Binder variants against NH(3)-dependent NAD(+) synthetase

The target is NH(3)-dependent NAD(+) synthetase (nadE) from Coprothermobacter proteolyticus.

Target sequence: MNTAMEETQRIEQFLRKALVSERKHGYLIGVSGGLDSAVVLKLLVQAVGKENVLGLILPDRDTEKKSTTLARSLLEQEKVPYKVISMTPLLRHLGVYKDMPLFLLPTRGLKESIVRRFYNDYTKKLNKPVFFAQWEEPPTQLPYFYEGIAYYRIKHRVRMATLYYYAEKNDYLLVGCTNLSERLIGFYVKYGDDVCDVAPIAHLYKTEVRQLSEYLSVPEDIRNRPPSPDLIPGITDEYSLGINYETLDQILAGLEEGKTAEDLKQLFPADIVELVINQVKFTQKLEGKPYMLKRA

Starting nanobody (VHH) sequence: DVQLVESGGGLVQPGGSLRLSCAASGFNFDEYAVGWFRQAPGKEREFIGAISYSGYATYYAVSEKGRFTISRDNSKNTLYLQMNSLRPEDTAVYYCAAQEGWYDLEDSSDFRYWGQGTLVTVSS

All structures and outcomes here are computed rather than measured, with each effect judged by comparing predicted interfaces.

The first trial, Y103Q (numbering is sequential along each chain), is classed by the prediction as affinity-reducing. In the starting design, Tyr103 of the binder's CDR3 loop rests against target Leu54 and Lys83 and hydrogen-bonds to target Asn170. With glutamine there, the binder cannot be placed reliably on the target. Glutamine can still form hydrogen bonds, so the likelier loss is the ring, whose broad face suits leucine and the hydrocarbon stem of lysine. The starting design remains the baseline, the best design so far.

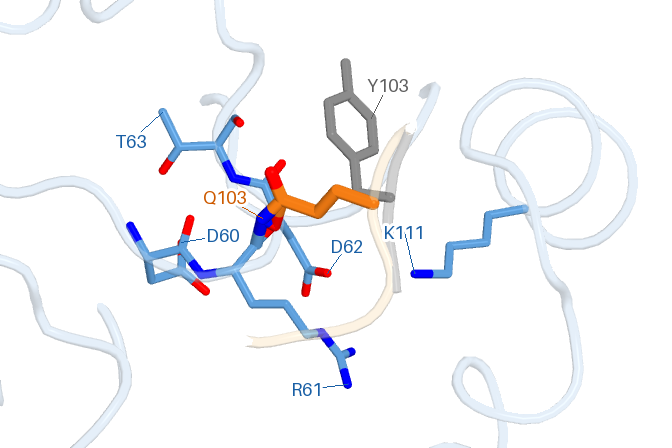
Y103Q is shown with target Asp60, Arg61, Asp62, Thr63 and Lys111, with the old side chain in gray, the new one in orange and target residues in blue. These views use one predicted model apiece and draw its polar contacts as dashes; the text follows the consensus of the predictions, so the two can differ.

Binding after S54N is predicted to be worse than that of the baseline. Ser54, in the binder's CDR2, only grazes Glu76 on a target helix, and the asparagine variant has no dependable binding position. So light a contact explains little, though there may be too little room for the larger amide. Serine stays.

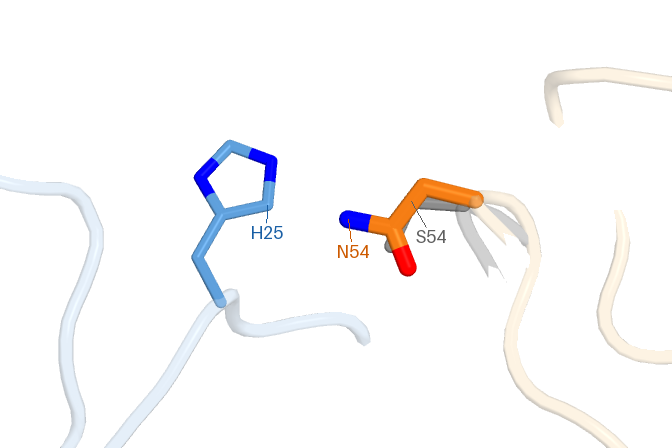
S54N is shown with target His25.

The Y56L variant is predicted to bind far more tightly than the baseline. The binder's Tyr56, also in CDR2, lies against target Glu76, whereas leucine hardly reaches it. Less contact is not itself a reason for a gain, but a smaller side chain may let the rest of the loop settle better against the helix. Y56L is carried forward into the baseline.

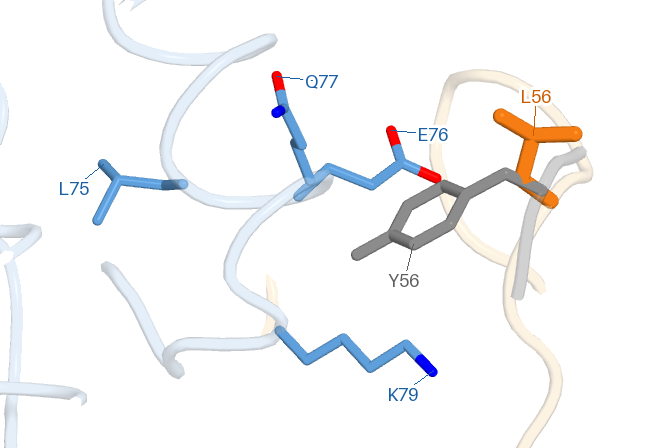
Y56L is shown with target Leu75, Glu76, Gln77 and Lys79.

In this binder, A57K is expected to reduce binding greatly. Ala57 of CDR2 sits just within reach of target Glu76, and with lysine no convincing complex emerges. A nearby opposite charge does not guarantee a salt bridge, since the side chain must also fit and point the right way. Lysine may simply be too long here, and the change is dropped.

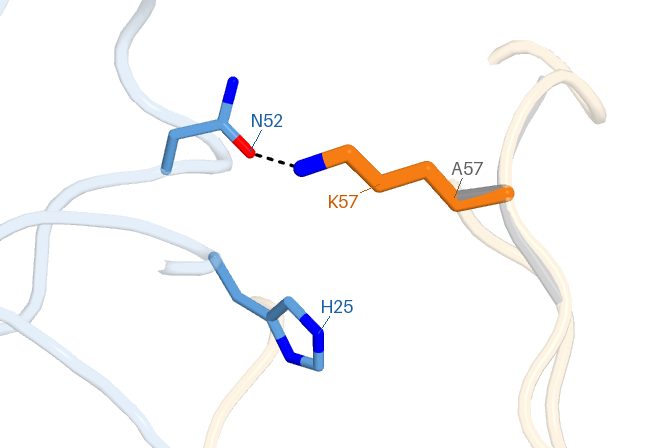
A57K is shown with target His25 and Asn52.

Variant A57T is predicted to roughly preserve affinity. Threonine keeps alanine's faint contact with target Glu76 and adds an equally faint one with target Lys79. The position appears to accept a compact polar residue, but the extra touch brings no clear benefit, so the baseline keeps alanine.

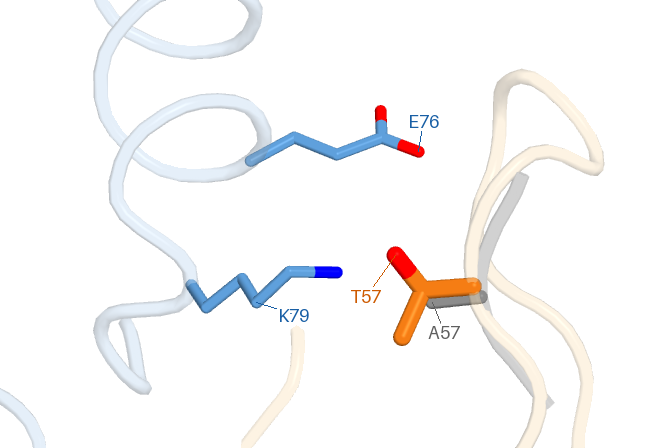
A57T is shown with target Glu76 and Lys79.

Judged against the baseline, the W102V variant's modelled hold on the target is far looser. The binder's Trp102, in CDR3, presses against Tyr82 on a target strand, and their backbones share a hydrogen bond. The valine variant finds no trustworthy placement. Valine offers the same backbone groups, which suggests that the large indole ring supplies the packing that keeps this pairing in place. Tryptophan is retained.

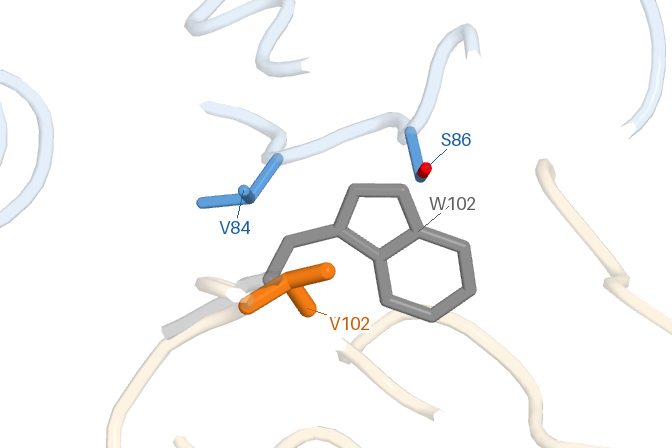
W102V is shown with target Val84 and Ser86.

The prediction classes A57S as slightly affinity-enhancing. Like alanine, serine at this CDR2 position only brushes target Glu76, so the contacts do not explain the small gain. A hydroxyl may suit the polar surroundings provided it comes with little bulk, which would also fit the results for threonine and lysine. The baseline becomes Y56L+A57S.

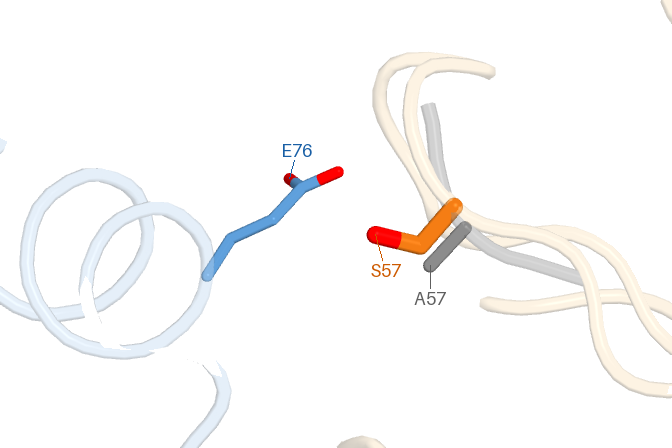
A57S is shown with target Glu76.

Computed binding after D110Q is about level with the baseline. The binder's Asp110, in CDR3, forms a salt bridge with target Lys83. Glutamine replaces this with a hydrogen bond, while binder Leu56 gains fuller contact with target Glu76. Together these may make up for the lost charge pair, so an acid does not seem essential here. The change is not kept.

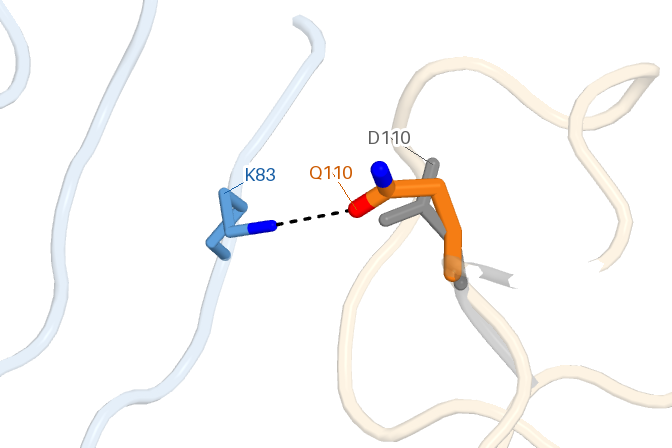
D110Q is shown with target Lys83.

The D110Y variant is predicted to form a weaker complex than the baseline. The salt bridge disappears, and tyrosine only skims target Lys83 and Lys169. Binder Glu100 also loses its backbone hydrogen bond to target Val84, although binder Leu56 gains a backbone hydrogen bond to target Lys79. The bulky ring probably shifts CDR3 on the strand while giving Lys83 no good partner. Aspartate stays in the baseline.

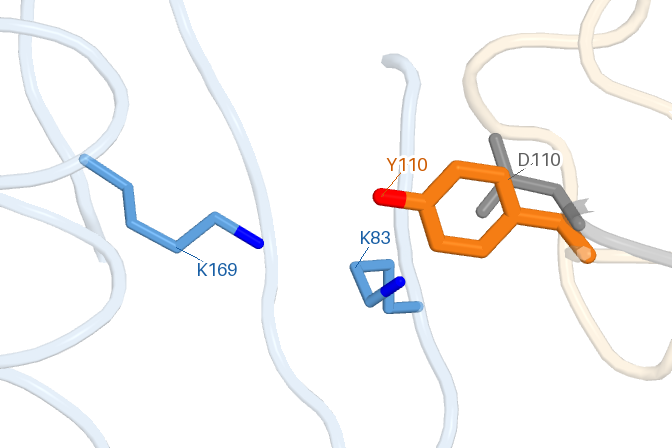
D110Y is shown with target Lys83 and Lys169.

In this binder, Y53E sharply reduces predicted binding. Tyr53 of CDR2 lies across target Arg72 and Glu76 and hydrogen-bonds to the backbone of target Ser73. With glutamate, the binding position becomes uncertain. An acid could in principle pair with Arg72, but the likely costs are the loss of the ring's packing and repulsion from Glu76. The change is discarded.

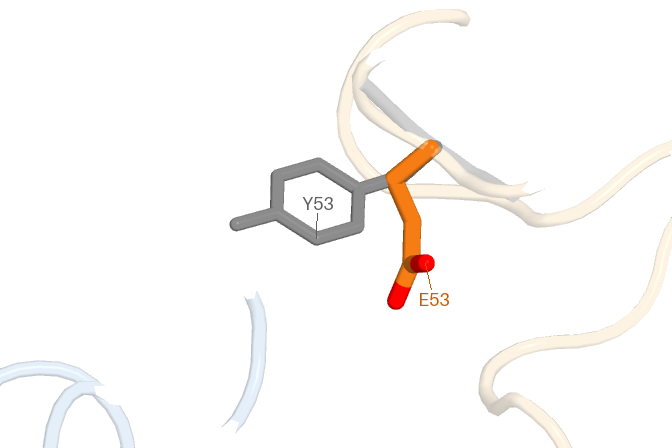
Y53E is shown with no target residues drawn.

Variant D110E is predicted to enhance affinity. Glutamate at this CDR3 position keeps the salt bridge to target Lys83, so the type of contact is unchanged. Its additional methylene may let the charges meet with less strain on the loop. Glutamine has similar reach but only matches aspartate, which suggests that the gain needs length and charge together. The baseline becomes Y56L+A57S+D110E.

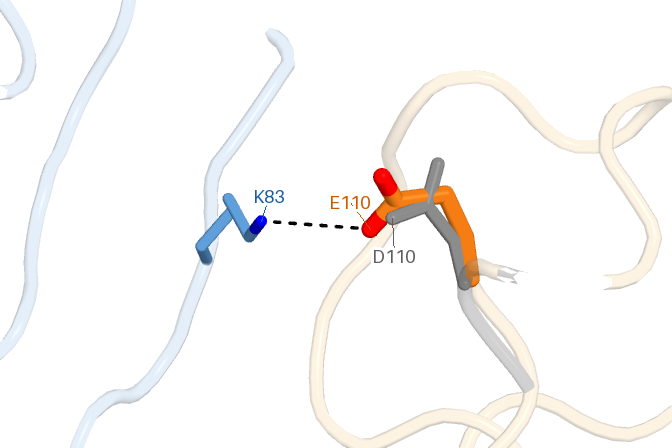
D110E is shown with target Lys83.

Against this baseline, the G101K variant's predicted grip is much looser. The binder's Gly101 makes only glancing contact with target Tyr82 and Lys83, yet lysine leaves the complex without a reliable arrangement. This glycine sits between Glu100 and Trp102, the CDR3 residues that pair with the target's backbone. A long side chain may crowd that pairing or be repelled by Lys83, or the loop may need glycine's flexibility. Glycine is kept.

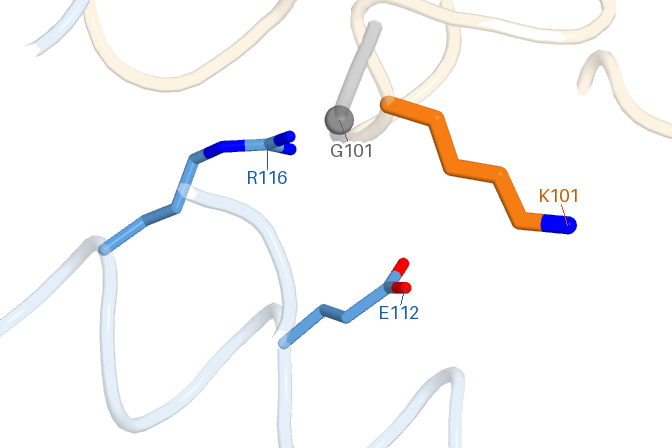
G101K is shown with target Glu112 and Arg116.

E31Q is classed by the prediction as slightly affinity-reducing. The binder's Glu31, in CDR1, forms a salt bridge with target Lys65 and leans on target Arg72. Glutamine, similar in shape but uncharged, keeps the packing and loses the bridge. The small cost suggests that this charge pair helps without anchoring the interface. The baseline is unchanged.

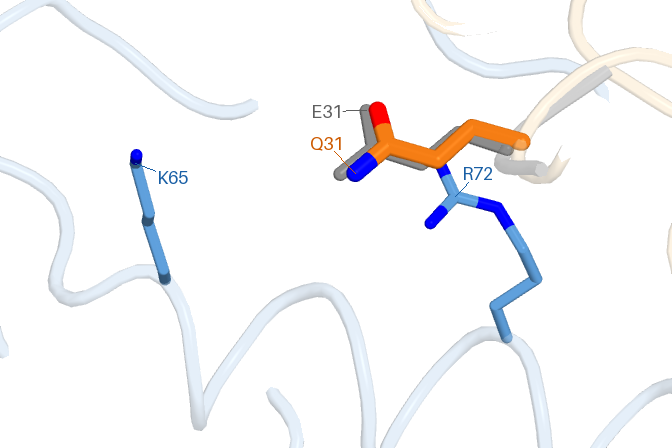
E31Q is shown with target Lys65 and Arg72.

Binding after Y53E, now tried on the baseline that includes D110E, is predicted to be far worse. Here the binder's Tyr53 hydrogen-bonds to target Glu76, in addition to its packing and its bond to the backbone of target Ser73. Glutamate again yields no credible placement, so the gain in CDR3 apparently cannot cover for this loss in CDR2. Tyrosine stays.

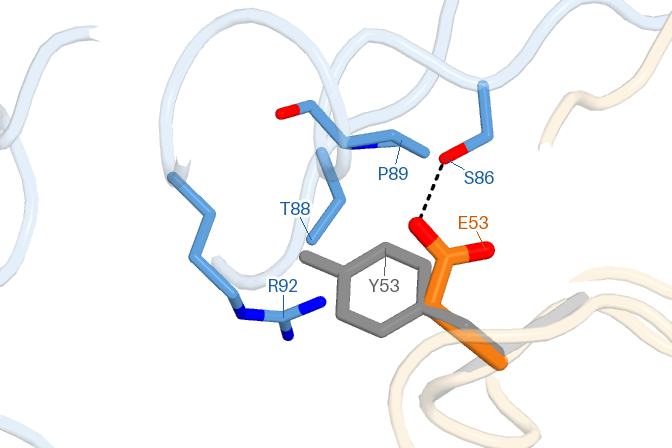
Y53E is shown with target Ser86, Thr88, Pro89 and Arg92.

The best design overall is Y56L+A57S+D110E. It is predicted to bind far better than the start, and confidence in its modelled interface is moderate.

Final sequence: DVQLVESGGGLVQPGGSLRLSCAASGFNFDEYAVGWFRQAPGKEREFIGAISYSGLSTYYAVSEKGRFTISRDNSKNTLYLQMNSLRPEDTAVYYCAAQEGWYDLEDSSEFRYWGQGTLVTVSS

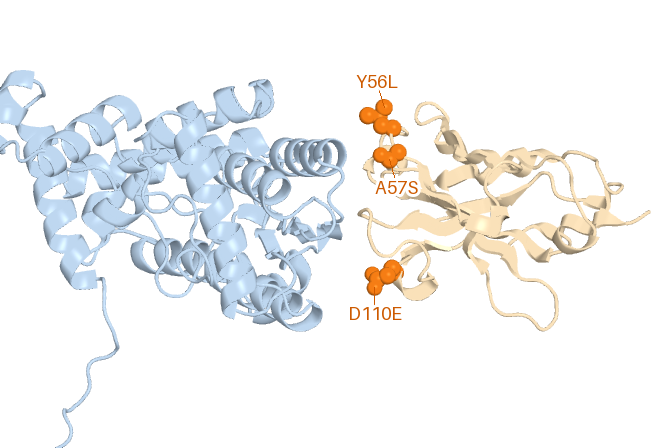
The whole final complex is shown with the target in pale blue, the binder in pale orange and the side chains that differ from the start as orange spheres.

The predictions favor a binder that engages both a strand and a helical patch of this target. Along the strand, binder Glu100 and Trp102 pair backbone to backbone with target Val84 and Tyr82, with a glycine between them at 101. Large aromatics are preferred at 102, against target Tyr82, and at 103, against target Leu54 and Lys83. The hydrogen bond from Tyr103 to target Asn170 is absent from the final model, so packing seems its main role. Acids on the binder meet the target's positive charges: Glu100 with Arg72, Glu31 with Lys65 for a small benefit, and position 110 with Lys83, where glutamate is the best residue tried.

On the helix, the predictions favor tyrosine at binder position 53, spanning target Arg72 and Glu76. In the final model, binder Ser52, Tyr53 and Ser54 all hydrogen-bond to Glu76. Modest size suits the nearby binder positions, with serine at 54, leucine strongly preferred to tyrosine at 56, and serine narrowly ahead at 57. The changes to avoid are giving up the rings at 53, 102 or 103, putting lysine at 57 or 101, and placing asparagine at 54 or tyrosine at 110.